# Designing a minibinder against a histidinol-phosphatase surface

The target is histidinol-phosphatase from Bacillota, an enzyme of histidine biosynthesis; the binder is a small protein of three helices. Structures and outcomes alike are computed: each outcome is a predicted shift in binding, not a measured one.

Target: MIDYHMHLENGPLTLEWLERFWQIAEKRGITEIGITEHCHKFREFYPMFKHLTRGEGSYQFMRDWIAEDFKINLDQYIELLLSARSQRIPVKIGLELDYLPGTESFAQKLISQYPFDFVLGSVHVIDKWGFDYAPEVWDNQDTDQAYRGYYEVLSSAVDSGLFDIAAHFDLIKVFGHRTDTRFTDHVCQILEKMARNQLSLELSSAGLRKPVGEIYPADWILQRAGELEIPITFASDAHYPEDVGADFDQLLKAANRCGVSVYSIYSNRMRTTKAIEFDSASS

Starting binder: MDEEAKEIEEFLAGMSIRQLEIMLFIINQILKDDDSYFGNDEELKLIRKLAKKELKKKKKEEK

Predicted complex (target, then binder):
């Protein structure tokens, strides 16, 4: 088992802090972790986000957030992870890349300067609206419009060539807002693109700790991914050591009931797959 | 514009000489070869201008 989604941002960028994440992973039977820090923590990514603060439709909470973020350097991050690897910690060098339409060339060129093992692609912003920032940002928003916008951006993201793994596929549900429109055709078309583009799908326990109280993605999406033979990666989205590998028994159960039998491992942006070993509860 | 330039300068001040050089390399490639950056080359040109200024300042301080 692997955990390919976690963040160091709530502590110092040090080996001691990273070791706490690995210690919990090891106790939970995880054999490899991927650190996937938010791209917006790195000064080098600042130019990609600047347009969110300008012009018609920009939000004060987004302007405030961007003014306070971008405080660490990619060199420090890479050097830390290489140092941990030299200490025999089985760590992969990852990144959580925010997909922002119109910034693809910058992201591609910047990412190519560093020895990432894999890149997560995430949609956190629709136009200039950071929909997952806090429950209150949904005040005066139309839920159907938000879902449509989210899947339109995600559809472009999976064709961008920027990342290897689509993170929290149905994140738009994070605060429990639902639509009567399921967007089934949109979702299935995106999954078909992912299969053709050889992307992996993140299976994440993080939603169990959010107001929605659900795994990302929902079972019907995961089942369709299984039919398309899209491999998954396991993810906690841990921001503290105690969350590493949290609720992975529920992820194994979801994979089993939805017909997903393989997971991905990455090195230097190259994928290999492994069979999922189910416990005695598997059918 | 003056407030925006100050915001950009603050972010750039935290970057090393190497990181400013990487950023300038990327921006110069985009402006030379690319058909769009969110459809607005003026923002990249502003960032480039301020990054060149910061790089010159940091190189002078190194000597």
């Amino acid at each position: 088992m692997i955990d390919y989604h976690m963040h160091l941002e709530n502590g110092p960028l040090t080996l001691e802090w990273l070791e706490r994440f690995w210690q919990i992973a090891e106790k939970r039977g995880i054999t490899e972790i991927g650190i996937t820090e938010h791209c917006h923590k790195f000064r080098e990514f600042y130019p990609m986000f600047k347009h969110l603060t300008r012009g018609e439709g920009s939000y004060q909470f987004m302007r405030d957030w961007i003014a306070e973020d971008f405080k660490i350097n990619l060199d420090q991050y890479i050097e830390l992870l290489l140092s941990a690897r030299s200490q025999r910690i089985p760590v992969k060098i990852g990144l959580e890349l925010d997909y922002l339409p119109g910034t693809e060339s910058f992201a591609q060129k910047l990412i190519s300067q560093y020895p990432f093992d894999f890149v997560l692609g995430s949609v956190h912003v629709i136009d200039k609206w950071g929909f997952d920032y806090a429950p209150e940002v949904w005040d005066n928003q139309d839920t159907d419009q938000a879902y449509r916008g989210y899947y339109e951006v995600l559809s472009s993201a999976v064709d961008s060539g920027l990342f290897d793994i689509a993170a929290h596929f149905d994140l738009i549900k994070v605060f429990g807002h639902r639509t009567d429109t399921r967007f089934t055709d949109h979702v299935c078309q995106i999954l078909e693109k992912m299969a053709r583009n050889q992307l992996s799908l993140e299976l994440s326990s993080a939603g169990l700790r959010k107001p929605v109280g659900e795994i990302y993605p929902a079972d019907w999406i995961l089942q369709r991914a299984g039919e398309l033979e899209i491999p998954i990666t396991f993810a906690s989205d841990a921001h503290y050591p105690e969350d590493v590998g949290a609720d992975f028994d529920q992820l194994l159960k979801a994979a089993n009931r939805c017909g997903v039998s393989v997971y991905s491992i990455y090195s230097n942006r190259m994928r290999t797959t492994k069979a999922i070993e189910f416990d005695s509860a598997s059918s | 514009m003056d407030e925006e330039a100050k915001e950009i300068e603050e972010f750039l001040a935290g970057m090393s000489i190497r990181q400013l050089e990487i950023m300038l390399f990327i921006i110069n490639q985009i402006l030379k070869d690319d058909d769009s950056y969110f459809g607005n080359d003026e923002e990249l040109k502003l960032i480039r201008k301020l990054a060149k200024k910061e790089l010159k300042k940091k190189k002078k301080e190194e000597k």

The site poses a mixed chemical problem. The target offers positive charge at Arg43, Lys50, Arg54 and Lys109, negative charge at Glu44 and Asp75, and greasy or aromatic surface at Tyr46, Pro47, Phe70, Phe106 and Leu110. A binder has to match charges without burying polar groups against the greasy parts.

In the starting model, binder helix 1 sets Glu4 and Glu7 against target Arg54 and Lys50. Helix 2 pairs Arg18 with target Asp75 and lays Ile26 and Ile30 near target Phe106. The following loop and helix 3 cover the region around target Pro47, Lys50 and Gly102. Each variant below is compared with the parent, the best design so far.

## Glu4Lys and Glu7Gln

Together, these helix 1 swaps are strongly disfavored by the calculation, so the parent stays. Glu4 had a salt bridge with target Arg54, and Glu7 had one with target Lys50. Lys4 now brings positive charge near Arg54, while Gln7 has no lasting contact. Lost charge pairing probably contributes, though the two swaps are not separated.

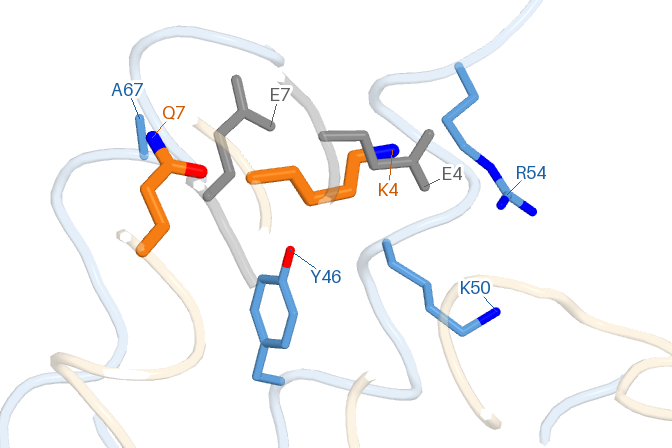
Close-up of Glu4Lys and Glu7Gln, with the old side chains gray, the new ones orange, and target Tyr46, Lys50, Arg54 and Ala67 blue. Throughout, dashed lines are the polar contacts of just the one model drawn; some don't hold up in repeat predictions, and the text doesn't count them.

## Asn40Asp

This loop swap is computed to be neutral, and the parent is kept. Neither Asn40 nor Asp40 has a steady partner on the target in these models. The added negative charge therefore has no direct contact through which to act, which fits the flat result.

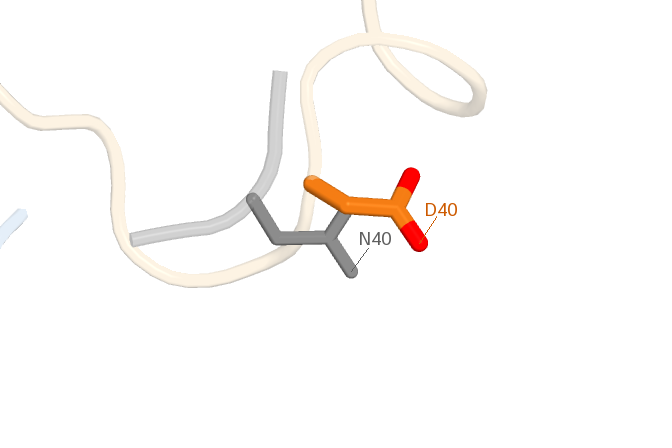
Close-up of Asn40Asp, where no target residue is close enough to be drawn.

## Gln19Lys

The calculation strongly disfavors this single swap on helix 2, and the parent remains. Gln19 hydrogen-bonds to target Glu44 and Asn73 and lies against both. With Lys19, the predicted placement is not reliable enough to read contacts from, so the model offers no clear reason, even though a positive charge near Glu44 might look attractive.

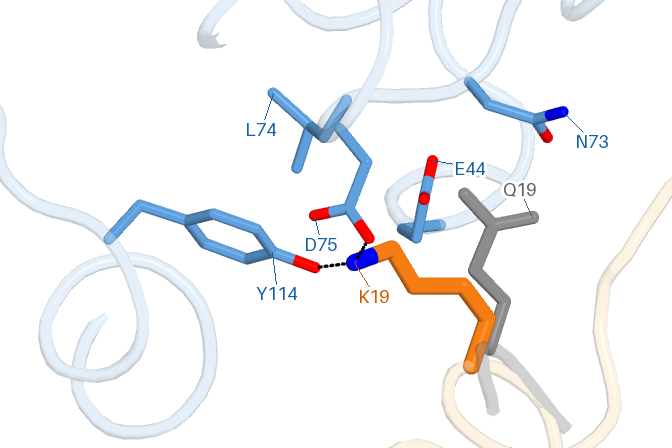
Close-up of Gln19Lys, with target Glu44, Asn73, Leu74, Asp75 and Tyr114.

## Ile27Ser and Glu43Leu

This pair is favored by the calculation, and both swaps enter the new parent. On helix 2, Ile27 only grazed target Phe106, and Ser27 has no steady contact. On helix 3, Glu43 lay against target Lys50; Leu43 reaches both Lys50 and Arg54. Leucine's nonpolar surface may suit the carbon-rich stretches of those side chains, but the pair leaves the credit unassigned.

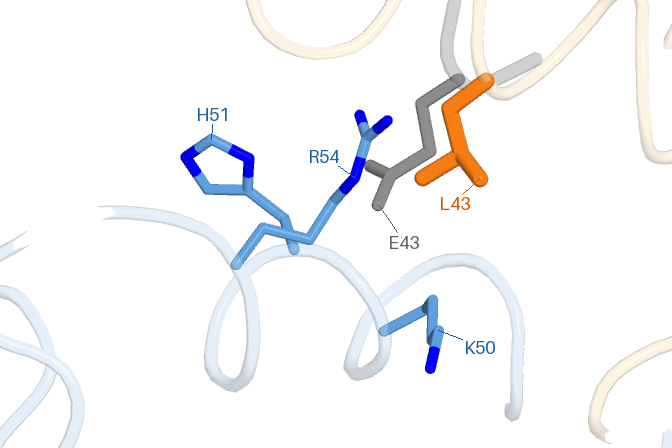
Close-up of Glu43Leu, with target Lys50, His51 and Arg54.

## Ile30Val

Trimming this helix 2 side chain is computed to be favorable, and Val30 is carried forward. Valine keeps the contacts with target Ser105 and Phe106 but gives up the one with Lys109. Nearby, binder Ile26 gains target Gln113, while Phe38 loses His51 and Thr103. These mixed changes don't explain the gain; they show only that the smaller side chain is accepted.

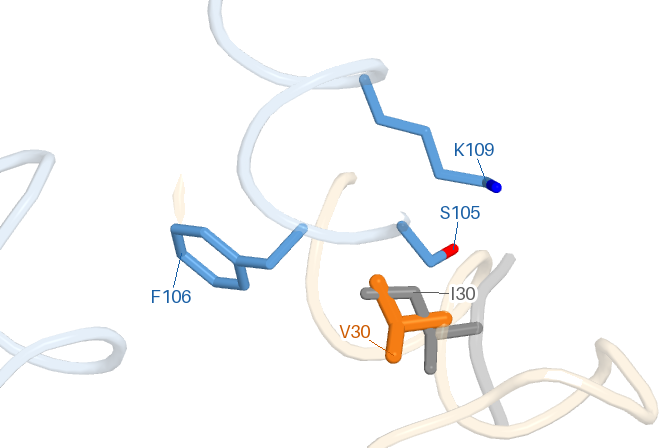
Close-up of Ile30Val, with target Ser105, Phe106 and Lys109.

## Ile26Glu, Val30Leu, Asp33Glu and Tyr37Gln

The four swaps together are computed to be strongly unfavorable, leaving the parent unchanged. In the parent, Ile26 lies against target Phe106, Lys109, Leu110 and Gln113, and Val30 against Ser105 and Phe106. Asp33 pairs with Lys109, and the Tyr37 side chain hydrogen-bonds to the backbone of Pro47. The variant's placement is too uncertain to assign new contacts. A charged Glu26 beside Phe106 and Leu110 is a plausible problem, but not an isolated one.

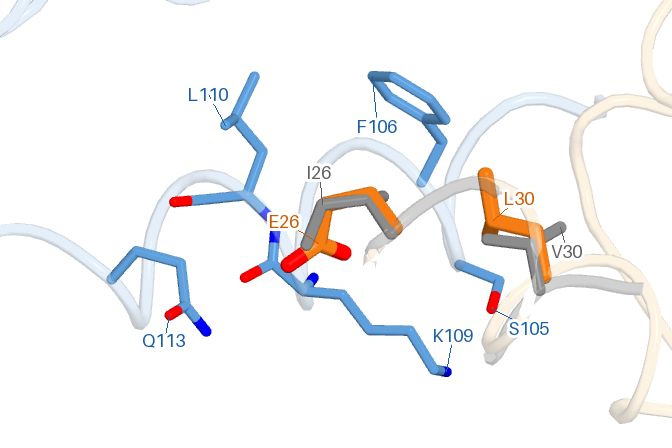
Close-up of Ile26Glu and Val30Leu laid onto the earlier design's pose, with target Ser105, Phe106, Lys109, Leu110 and Gln113.

## Met23Glu, Tyr37Trp and Leu43Gln

This combination is strongly disfavored by the calculation; the parent stands. Glu23 still touches target Pro47, as Met23 did. Trp37 exchanges the hydrogen bond to Pro47's backbone for packing against Pro47, Gly102 and Thr103. Gln43 only skims Lys50 and His51, where Leu43 also covered Arg54, and binder Glu4 loses its salt bridge with Arg54. Replacing two nonpolar side chains with polar ones may hurt, but the three effects can't be divided.

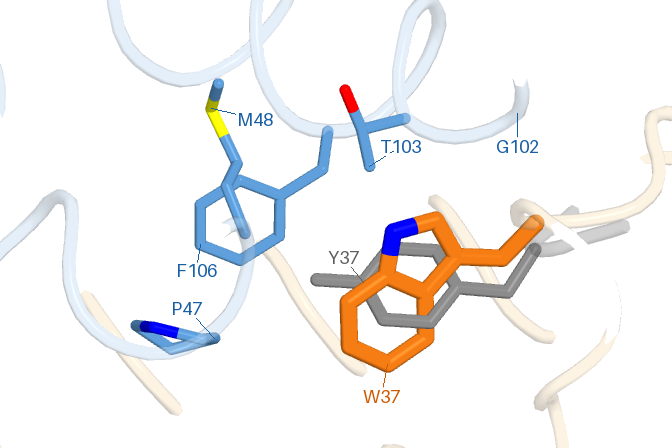
Close-up of Tyr37Trp, with target Pro47, Met48, Gly102, Thr103 and Phe106.

## Ile22Thr, Ile26Ala, Ser27Ile and Gly39Pro

Favored by the calculation as a group, all four swaps join the parent. On helix 2, Thr22 hydrogen-bonds to target Tyr114, its backbone bonds to Gln113, and it rests against Glu44 and Tyr114. Ala26 keeps Phe106, Lys109 and Leu110 but loses Gln113; the restored Ile27 meets Phe106. In the loop, Pro39 covers target His51, Gly102 and Thr103. The added contacts plausibly outweigh the loss of Asp33's salt bridge with Lys109, without showing which swap matters most.

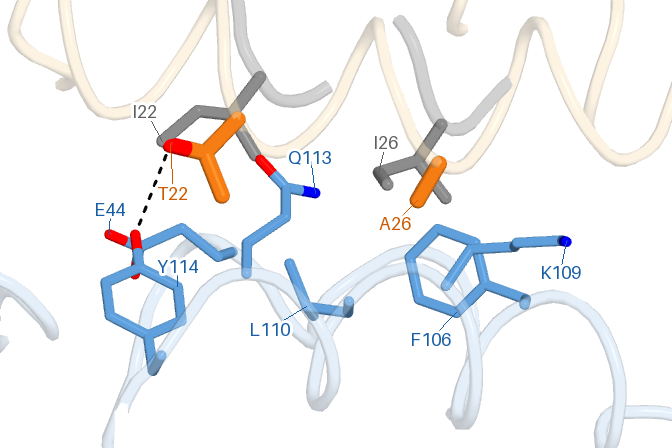
Close-up of Ile26Ala and Ile22Thr, with target Glu44, Phe106, Lys109, Leu110, Gln113 and Tyr114.

## Gln19Glu

On its own, this swap is computed to make almost no difference, so Gln19 stays in the parent. Glu19 gains a salt bridge with target Arg43 and a hydrogen bond to Asn73. It gives up Gln19's hydrogen bonds to Glu44 and to the backbone of Ile72. The likely reading is an even trade: one favorable charge pair for lost polar contacts.

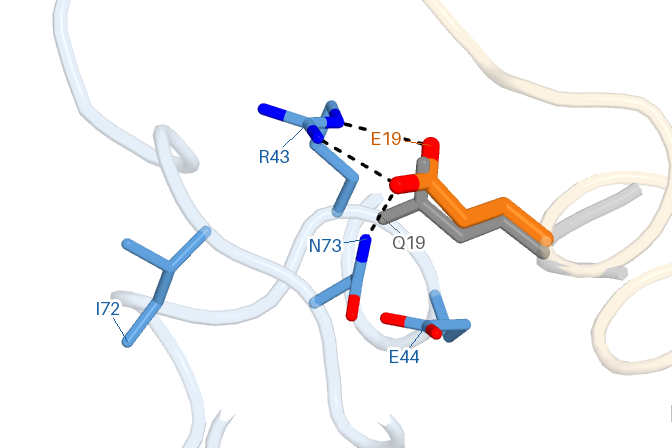
Close-up of Gln19Glu, with target Arg43, Glu44, Ile72 and Asn73.

## Gln19Glu, Gln29Gly and Phe38Tyr

This trio also scores level with the parent, which is retained. Glu19 makes the same exchange as before. Gly29 nearly loses touch with target Lys109, which Gln29 had covered. In the loop, Tyr38's side chain hydrogen-bonds to the backbone of Pro47, but Phe38's packing against Thr103 and Phe106 disappears. Gains and losses may cancel here, though the individual contributions remain hidden.

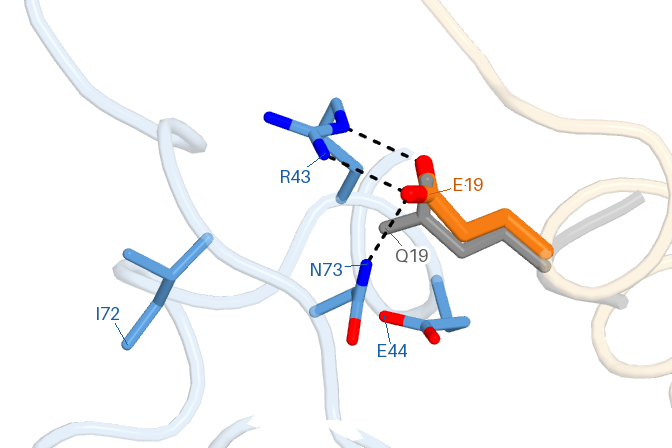
Close-up of Gln19Glu in the variant that also carries Gln29Gly and Phe38Tyr, with target Arg43, Glu44, Ile72 and Asn73.

## Gln19Glu, Tyr37Glu and Asn40Asp

The calculation favors this trio, and all three swaps are carried forward. Glu19 again pairs with target Arg43, despite sitting near the like-charged Glu44. Glu37 barely meets Gly102, where Tyr37 had packed. Asp40 turns a hydrogen bond with target Arg54 into a salt bridge. That opposite-charge pairing may help, since Gln19Glu alone was neutral on this same parent, but Tyr37Glu and combined effects remain possible sources.

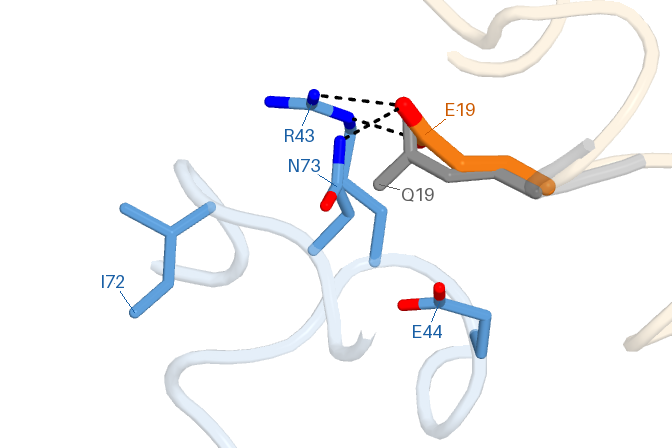
Close-up of Gln19Glu in the variant that also carries Tyr37Glu and Asn40Asp, with target Arg43, Glu44, Ile72 and Asn73.

## Glu4Val, Pro39Val, Asp40Leu and Leu43Ile

As a set, these swaps are computed to be strongly unfavorable, and the parent is untouched. Glu4 and Asp40 both form salt bridges with target Arg54; Pro39 lies against His51, Gly102 and Thr103, and Leu43 against Lys50, His51 and Arg54. The new placement is too uncertain to interpret in detail. Removing both acids facing Arg54 is a likely cost, but the other swaps could contribute.

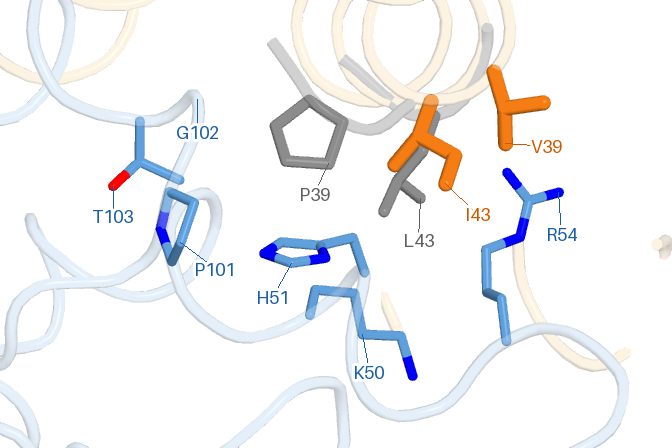
Close-up of Pro39Val and Leu43Ile laid onto the earlier design's pose, with target Lys50, His51, Arg54, Pro101, Gly102 and Thr103.

## Glu19Arg, Thr22Val and Glu37Leu

The calculation strongly disfavors this trio, so none of it is kept. Arg19 abandons target Arg43 and pairs with Glu44 and Asp75, but binder Arg18 loses its own salt bridge with Asp75. Val22 still touches Tyr114 but no longer has the hydrogen bonds to Tyr114 and Gln113. Leu37 only brushes Gly102, as Glu37 did. Valine's nonpolar side chain cannot replace threonine's hydrogen bond, one probable part of the loss.

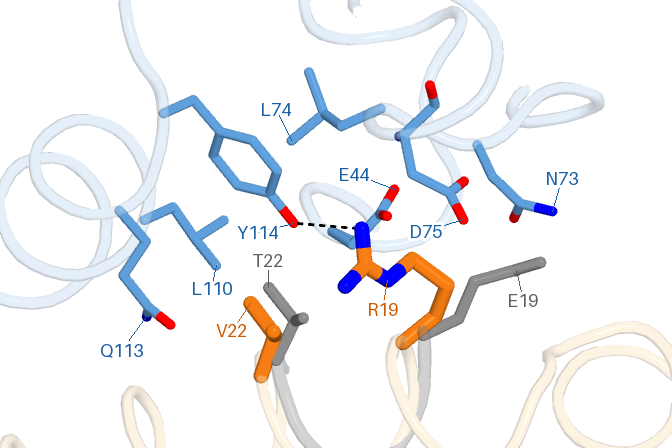
Close-up of Glu19Arg and Thr22Val, with target Glu44, Asn73, Leu74, Asp75, Leu110, Gln113 and Tyr114.

## Glu19Asp, Glu42Gln and Leu44Phe

These three swaps are strongly unfavorable by calculation, and the parent continues. Asp19 loses Glu19's contacts with target Arg43 and Asn73, sits near the acids Glu44 and Asp75, and hydrogen-bonds to Tyr114. Gln42 has no steady contact, while Phe44 gains packing against Pro47 and Phe106. Asp19's negative charge near two acids, without Arg43 to balance it, may outweigh that added packing.

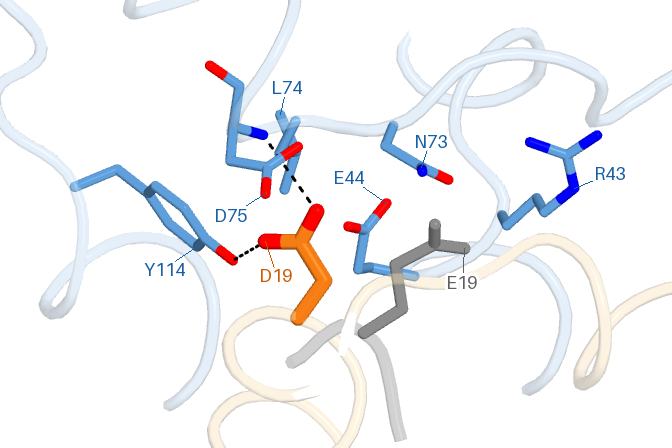
Close-up of Glu19Asp, with target Arg43, Glu44, Asn73, Leu74, Asp75 and Tyr114.

## Glu9Ala, Ser16Thr and Arg48Gln

This variant is computed to be equivalent to the parent, which is kept. None of the three positions, on helix 1, in the loop after it and on helix 3, has a steady target contact before or after. The absence of direct contact fits the neutral result.

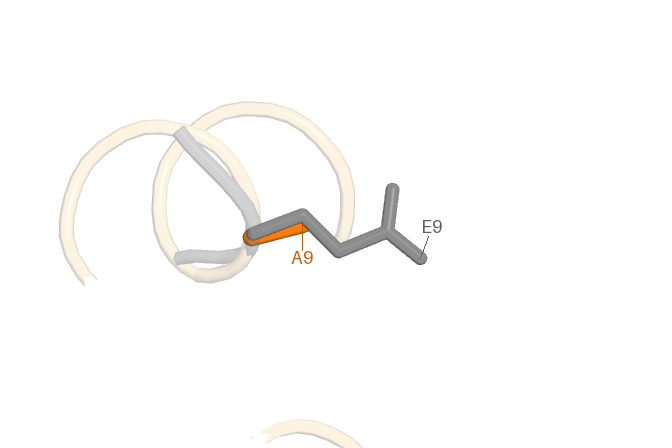
Close-up of Glu9Ala, where no target residue is close enough to be drawn.

## Glu4Asp, Arg18Asn, Thr22Gln and Phe38His

The group is strongly disfavored by the calculation, and the parent is retained. Asp4 still pairs with target Arg54 and adds Lys50. Asn18 has only a hydrogen bond to Asp75 in place of Arg18's salt bridge. Gln22 loses Thr22's firm contacts, and His38 keeps the backbone bond to Gly102 but not the packing against Thr103. Neutral Asn18 cannot restore the lost charge pair, a plausible but unisolated cost.

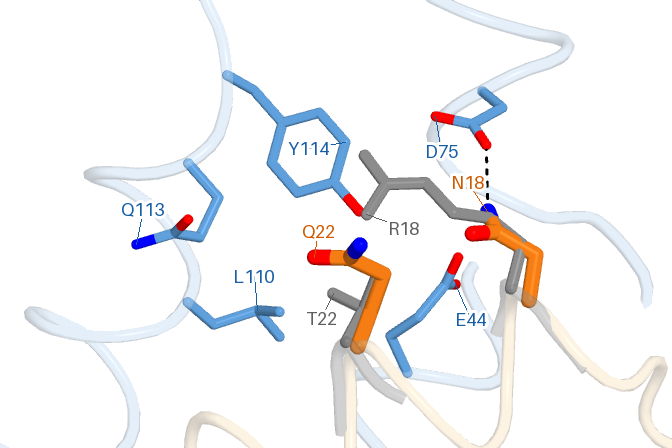
Close-up of Thr22Gln and Arg18Asn, with target Glu44, Asp75, Leu110, Gln113 and Tyr114.

## The best design

The best design is the variant that introduced Gln19Glu, Tyr37Glu and Asn40Asp together, building on the earlier accepted swaps. It is predicted to bind far better than the starting binder, with a confidently modelled interface.

Final binder: MDEEAKEIEEFLAGMSIRELETMLFAINQVLKDDDSEFPDDELLKLIRKLAKKELKKKKKEEK

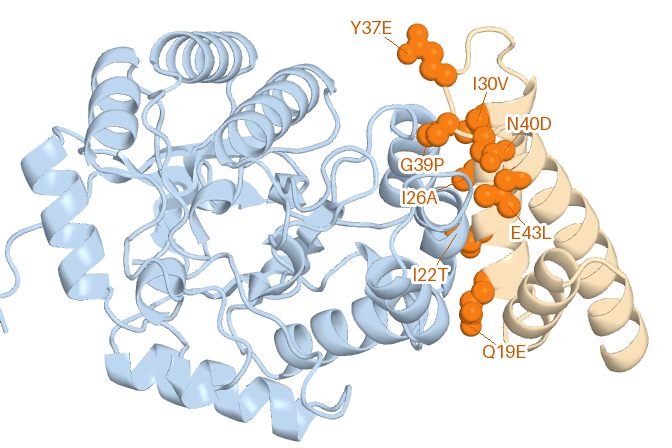
The whole final complex, with the target pale blue, the binder pale orange, and the side chains that differ from the start shown as orange spheres.

## What this target wants from a binder

The predictions favor acids facing the target's basic patch. Glu4 and Asp40 both pair with target Arg54, and Glu7 pairs with Lys50. Asp40 appears useful only where it reaches Arg54, and even there its share of the gain is unproven. Arg18 supplies the opposite charge for target Asp75.

Position 19 is demanding. Gln and Glu are computed to be equivalent when exchanged alone, while Lys alone is strongly disfavored. Arg and Asp appear only in disfavored groups, so caution is wise there too.

Near target Phe106, modest nonpolar side chains serve well: Ala26, Ile27 and Val30. Met23 covers Pro47, and Leu43 covers Lys50, His51 and Arg54. The predictions give reason to avoid Glu at 26 or 23 and Gln at 43, though each was tried only in company. Thr22 combines packing with hydrogen bonding; Val and Gln there both occur in disfavored groups. Pro39 fits beside His51, Gly102 and Thr103, and Phe38 adds a backbone bond to Gly102.

The broader lesson is to match charge, keep nonpolar surface against the greasy patch, and judge a new contact by what it displaces. Positions without target contact, such as 9, 16 and 48, leave more freedom.